User: How can a small protein grip a site made mostly of loops, where exposed backbone and nonpolar side chains lie beside charged groups? The target is a DUF2703 domain-containing protein from a Hydrogenedentes bacterium.

Target sequence: MQIRLLIFKGCPSGPKAEQVLKEVLEEEGIKDPIEIIDVPDMETAIREHFLGSPTIQINGRDIEESRQHDAPCYGCRIYRTPEGDSGVPPKELIRSAIRKASDGNN

Starting minibinder: GEKKFEVTTKDGEKVIFTVSRDKVEILKNSGDEVKIYKSRDQYTLMFLDKDDETTMVIAIFEEKDDSFDVYAFDKDPNSLKVKKLN

Computed backbone of the complex, before any changes:
Amino acid sequence: MQIRLLIFKGCPSGPKAEQVLKEVLEEEGIKDPIEIIDVPDMETAIREHFLGSPTIQINGRDIEESRQHDAPCYGCRIYRTPEGDSGVPPKELIRSAIRKASDGNN
Amino acid sequence: GEKKFEVTTKDGEKVIFTVSRDKVEILKNSGDEVKIYKSRDQYTLMFLDKDDETTMVIAIFEEKDDSFDVYAFDKDPNSLKVKKLN
Repeated sequence: MQIRLLIFKGCPSGPKAEQVLKEVLEEEGIKDPIEIIDVPDMETAIREHFLGSPTIQINGRDIEESRQHDAPCYGCRIYRTPEGDSGVPPKELIRSAIRKASDGNN
Repeated sequence: GEKKFEVTTKDGEKVIFTVSRDKVEILKNSGDEVKIYKSRDQYTLMFLDKDDETTMVIAIFEEKDDSFDVYAFDKDPNSLKVKKLN
């Protein structure tokens, strides 16, 4: 599967998001590499469908299904959960997206 | 209306800014260069040292009730204290 982590340079949450993503991939037995993409401007954000830093895409789809058709955004991304707001995507959001991609729509 | 916020850095320095629907204005800064980005209902303030390395980011989200949610992070990243002044 194609795994992309999109960040802007200097994003404080970028390194932590990479760590969390690696942990989930290991837990799910996924060996595919993470492609880390720097997003330097709004033009790149539009081209790559960047929804703020960090953005994670599995096979070209954002891990947050409800935002899949949101307009591109060059800025920070906040993941809002019942437990609180974070600049880092929660593991379960990543895991759900990985499992959907692995199941092949079964 | 216009809302005013204070962010306290890890070193105790204060950054003060105002925000409204249409603009952000930095009132006090610790000397870093600031790049301001607006995208949809968000402002992003990137603070850069002399080497163009990010020292802090402030993310400002406009809410429906004319309020703003403000998040600030240093480079580690640690959440920084944000205080609403008005």

Expert: It has to cover nonpolar surface while giving buried polar groups partners to replace water. All structures and effects discussed here come from computation, not experiment.

User: Take the binder substitutions E25R, D69L and Y71L. E25 has no steady contact, D69 forms a salt bridge with target R80, and Y71 rests on target I78 and D85, hydrogen-bonding to the latter. Which way does binding move?

Expert: Downward, in the prediction. R25 stays clear, L69 only grazes target R80 and D85, and L71 keeps the packing without the hydrogen bond. Losing both polar links probably explains it.

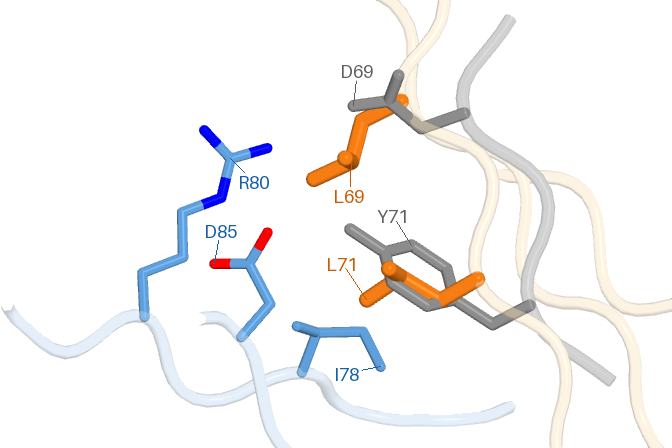
Binder Y71L and D69L near target I78, R80 and D85, with old side chains gray, new ones orange and target residues blue. Here and below, any dashes link polar atoms that lie close in one sampled model; the text counts only contacts that most of the models share.

User: E63 also pairs with target R80, and F73 lies against target P12 and I78. How would E63R with F73R fare?

Expert: Likely far worse than the start, with no reliable placement. Either substitution could be responsible: one reverses a paired charge, the other puts charge against nonpolar surface.

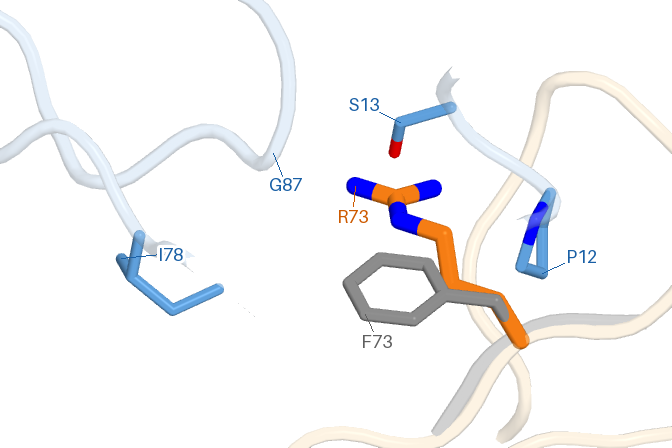
Binder F73R, overlaid on the earlier pose, near target P12, S13, I78 and G87.

User: What follows from Y71L, again replacing the partner of target I78 and D85, with K75A, whose lysine has no steady contact?

Expert: Predicted binding weakens, and the pose is uncertain. Since D69 is retained, suspicion falls on losing the tyrosine.

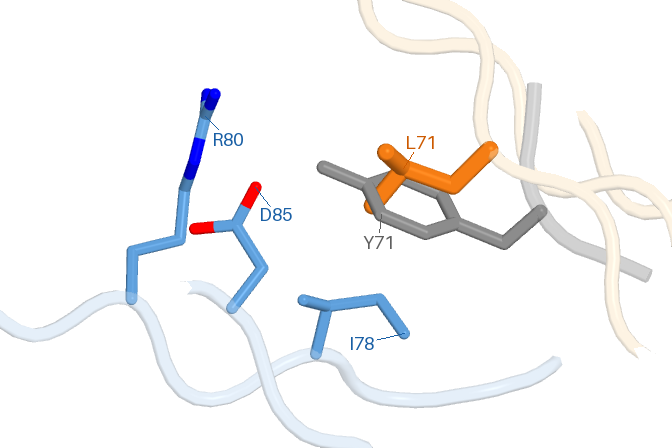
Binder Y71L near target I78, R80 and D85.

User: D52 has no regular partner, and A59 just brushes target C76. Do D52Y and A59Y help or hurt?

Expert: They are predicted to hurt badly, leaving no convincing complex. Position 59 may lack room for a ring, though Y52 could contribute.

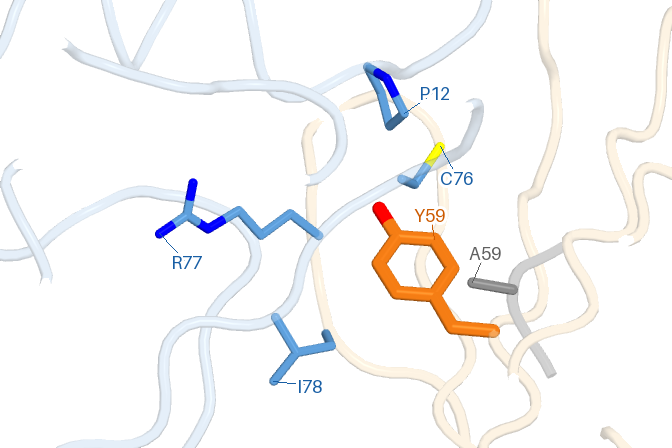
Binder A59Y near target P12, C76, R77 and I78.

User: V57 sits against target P12 and C76, and A59 skims the latter. Is V57Q with A59L good or bad news?

Expert: Very bad news for modelled binding, with no dependable pose. Both side chains grow, so I suspect crowding. The starting design remains the current lead.

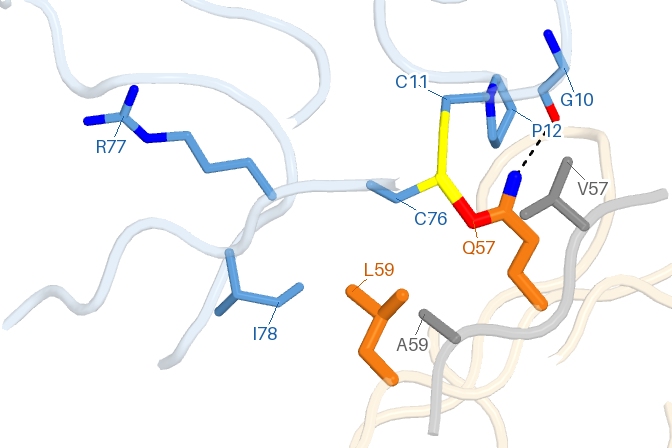
Binder V57Q and A59L near target G10, C11, P12, C76 and I78.

User: E63R replaces a salt-bridge partner of target R80, and D74E an aspartate that grazes target P12. Where do they push binding?

Expert: Upward, by prediction, making this the current lead. R63 has no steady partner, and E74 still only grazes. Binder Q42, V57 and F73 gain packing with target C76, F8 and G87 respectively, while P77 leaves target P12. The substituted residues' own contacts don't explain the gain, but F73R now looks the likelier cause of the earlier drop.

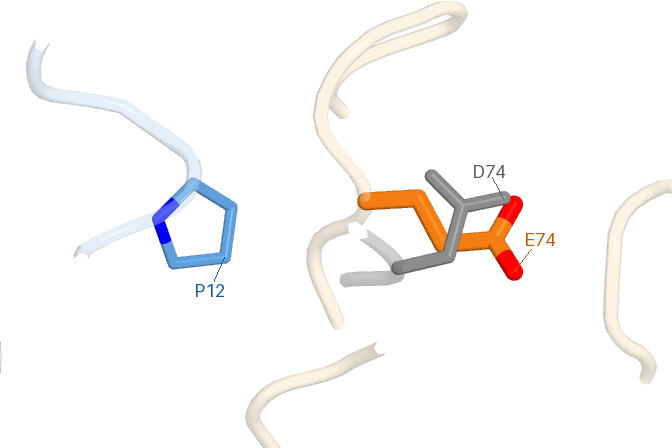
Binder D74E near target P12.

User: F61 leans on target I78, and P77 now has no steady contact. How would F61K with P77A compare?

Expert: Likely far worse than the current lead. Neither new residue holds a contact, and binder Q42, V57 and A59 lose packing. Lysine probably cannot replace the ring's nonpolar cover over target I78.

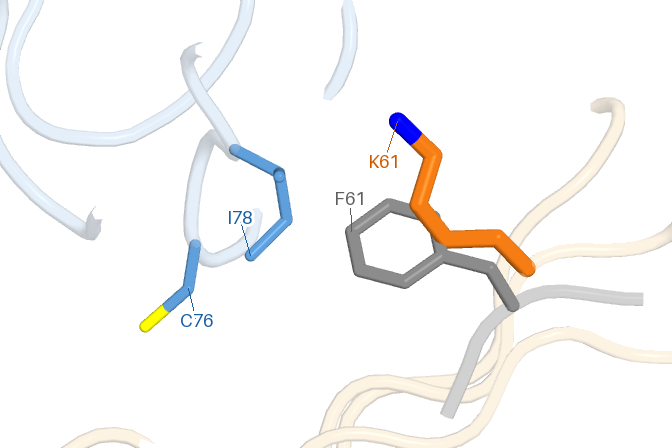
Binder F61K near target C76 and I78.

User: E62 has no steady partner, while E74 and K75 lightly touch target P12. What do E62Q, E74D and K75A do?

Expert: Predicted binding is about unchanged, so the current lead stays. Q62 remains free, D74 and A75 still brush target P12, and contacts elsewhere are both gained and lost. These positions seem peripheral.

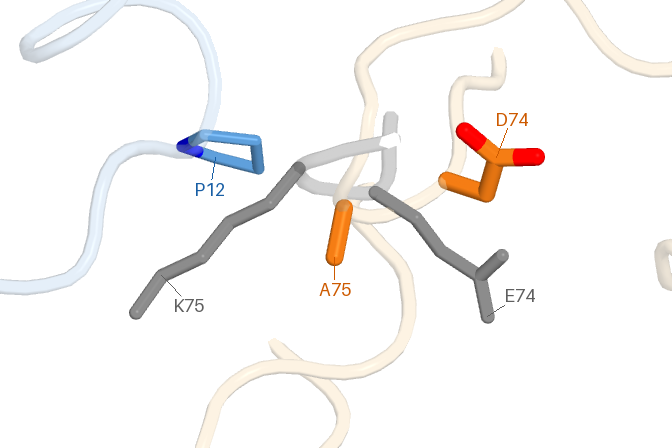
Binder K75A and E74D near target P12.

User: M46 contacts target F8, V57 contacts target F8, P12 and C76, and E74 skims target P12. Do M46I, V57A and E74D help or hurt?

Expert: They help, in the model, and all three carry forward. I46 meets target G10 and C11, A57 keeps only target P12, and D74 still skims it. Binder Y37 gains target F8, and T44 hydrogen-bonds to the backbone of target C76. Less bulk may let these loops settle closer, but no substitution is isolated.

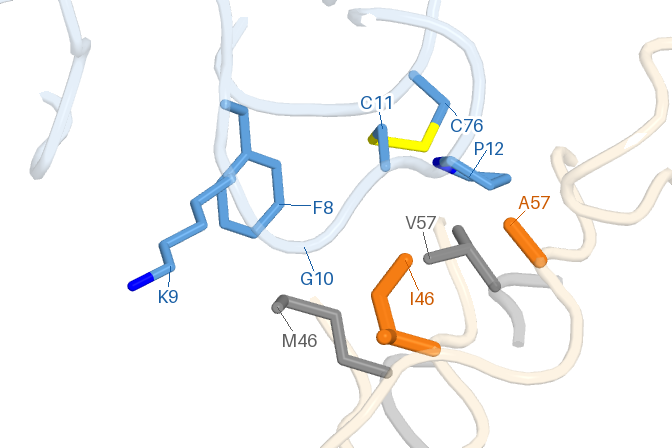
Binder V57A and M46I near target F8, G10, C11, P12 and C76.

User: Q42 hydrogen-bonds to the backbone of target C76, I46 adjoins target G10 and C11, and K75 grazes target P12. Are Q42Y, I46Y and K75M good or bad news?

Expert: Very bad, as computed, and no trustworthy pose emerges. Two added rings may overfill the interface, and Q42's amide is gone.

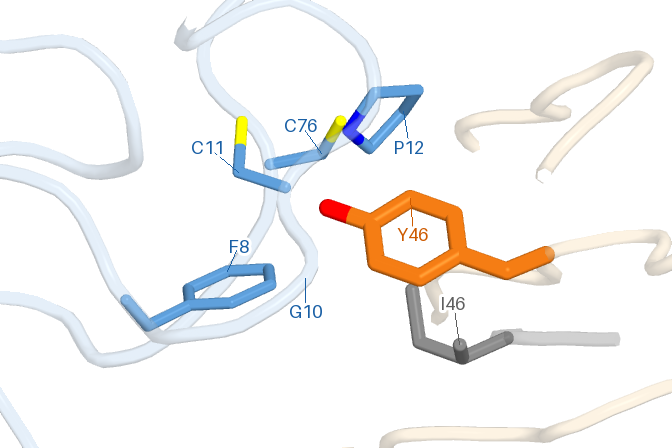
Binder I46Y near target F8, G10, C11, P12 and C76.

User: Y37 lies on target F8 and Y74, Q42 bonds to target C76, and Y71 engages target I78 and D85. Which way do Y37F, Q42N and Y71D take binding?

Expert: Sharply downward, in the prediction, with placement unresolved. D71 would plausibly be repelled by target D85, though the others may share the blame.

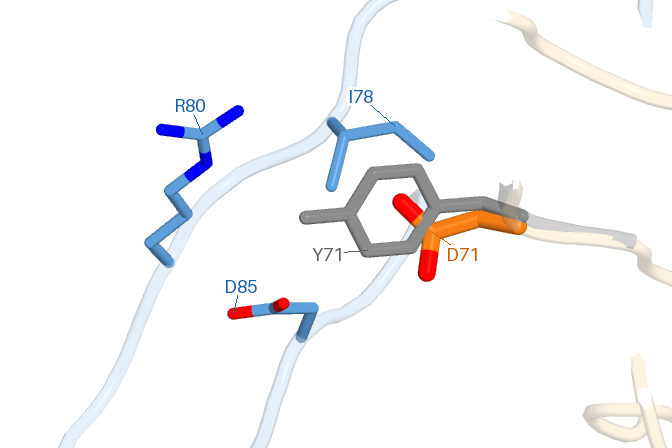
Binder Y71D, overlaid on the earlier pose, near target I78, R80 and D85.

User: N29 has no steady contact, and P77 now touches target K16. How would N29D with P77A fare?

Expert: Likely better, and this becomes the current lead. D29 stays clear, while A77 nestles against target P12 and S13. Binder I46 picks up target F8, although T54 and F73 lose target P12, and R63 nears the like-charged target R80. Removing proline may let the binder's loop adjust, though N29D could contribute. It also points to F61K as the earlier liability.

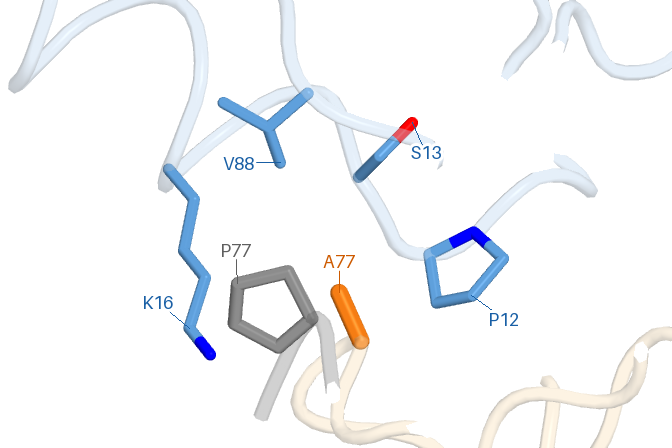
Binder P77A near target P12, S13, K16 and V88.

User: K23 has no regular partner, F73 covers target I78 and G87, and K75 brushes target P12. What is the consequence of K23E, F73I and K75A?

Expert: Predicted binding becomes much weaker. E23 and A75 change little locally, but I73 contacts target P12 instead of its former partners. Isoleucine probably lacks the ring's reach.

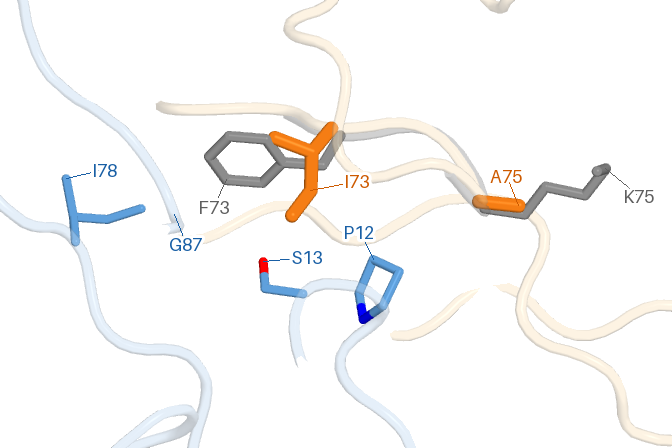
Binder F73I and K75A near target P12, S13, I78 and G87.

User: S39 meets target C73 and Y74, hydrogen-bonding to the latter's backbone. I46 touches target F8 and G10, and F61 target I78. Do S39K, I46V and F61L help or hurt?

Expert: They are expected to hurt greatly. V46 and L61 keep their partners, while K39 retains only target C73. The lost backbone bond is a plausible cause, though the smaller nonpolar side chains may also matter.

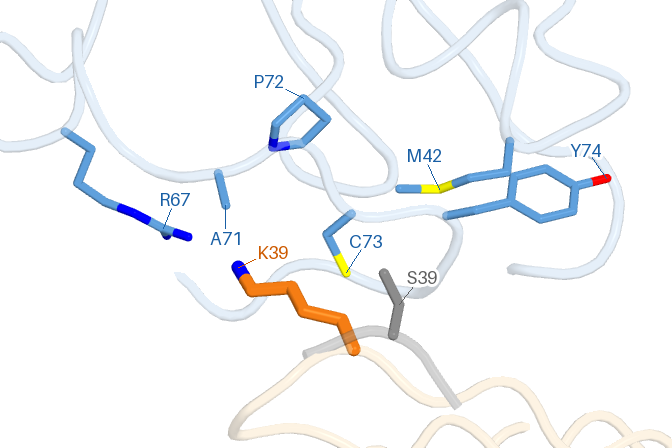
Binder S39K near target A71, P72, C73 and Y74.

User: G1 makes no steady contact, and Y71 still packs with target I78 and bonds to target D85. Is G1S with Y71L good or bad news?

Expert: Very bad for predicted binding. S1 stays clear. L71 keeps both neighbors and adds target S86 but cannot hydrogen-bond, and binder D69 comes near the like-charged target D85. This is the clearest hint that the tyrosine matters, probably through its hydroxyl.

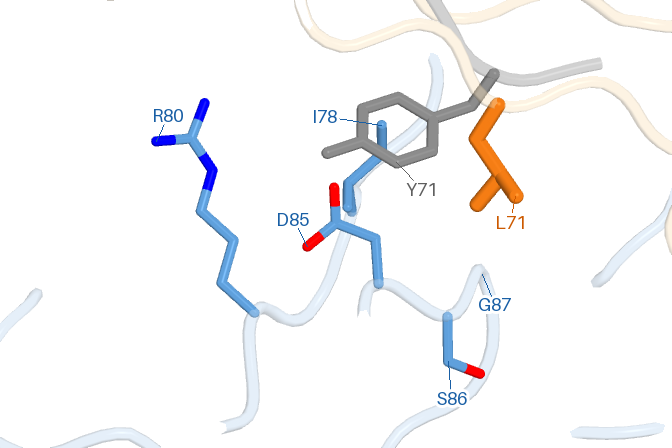
Binder Y71L near target I78, R80, D85, S86 and G87.

User: Q42 bonds to the backbone of target C76, and F73 rests on target I78 and G87. Where do Q42N and F73I send binding?

Expert: Far downward, as modelled. N42 merely grazes target C73, I73 again shifts to target P12, and binder Y71 loses its bond to target D85. Both replacements seem too short for the original contacts.

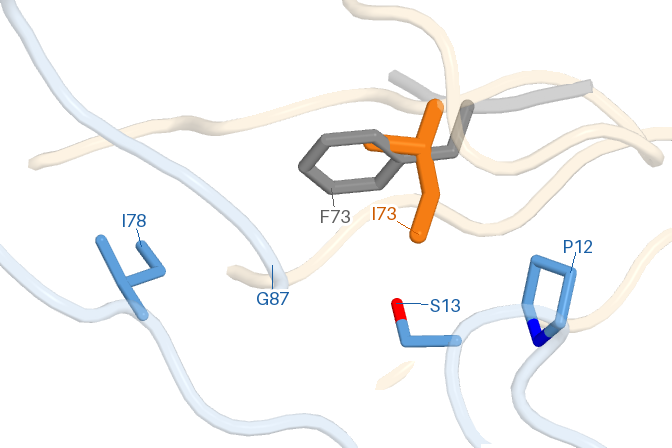
Binder F73I near target P12, S13, I78 and G87.

User: Which design is best overall?

Expert: The one carrying N29D, M46I, V57A, E63R and P77A, with position 74 back to aspartate. It is predicted to bind far better than the start, with a confidently modelled interface.

Final sequence: GEKKFEVTTKDGEKVIFTVSRDKVEILKDSGDEVKIYKSRDQYTLIFLDKDDETTMAIAIFERKDDSFDVYAFDKDANSLKVKKLN

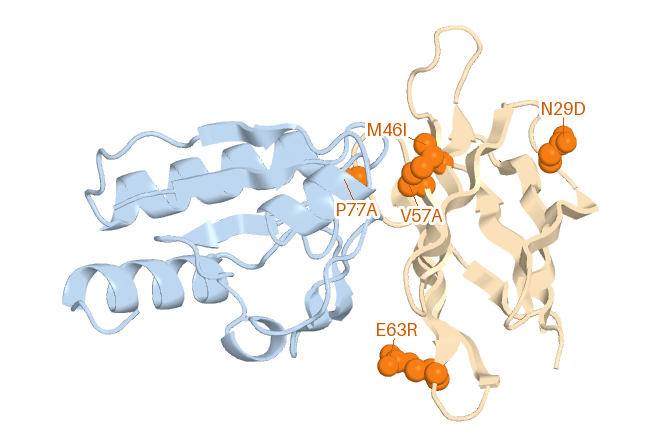
The whole final complex, with the target pale blue, the binder pale orange and side chains that differ from the start as orange spheres.

User: What does this target want from a binder?

Expert: The predictions favor aromatic F61, Y71 and F73 around target I78, with Y71 hydrogen-bonding to target D85 and D69 pairing with target R80. Polar S39, Q42 and T44 bond to the backbone of target Y74 and C76. Y37 and I46 cover target F8, T54 bonds to the backbone of target G10, and small A57 and A77 fit against target P12. Binder D76 and N78 add hydrogen bonds to target K16. A second acid facing target R80 appears unnecessary.

The predictions disfavor replacing the rings at binder positions 61, 71 and 73 with charged or aliphatic side chains, adding bulk at 46, 57 or 59, and disturbing S39 or Q42. Since substitutions always came in groups, each preference is an inference.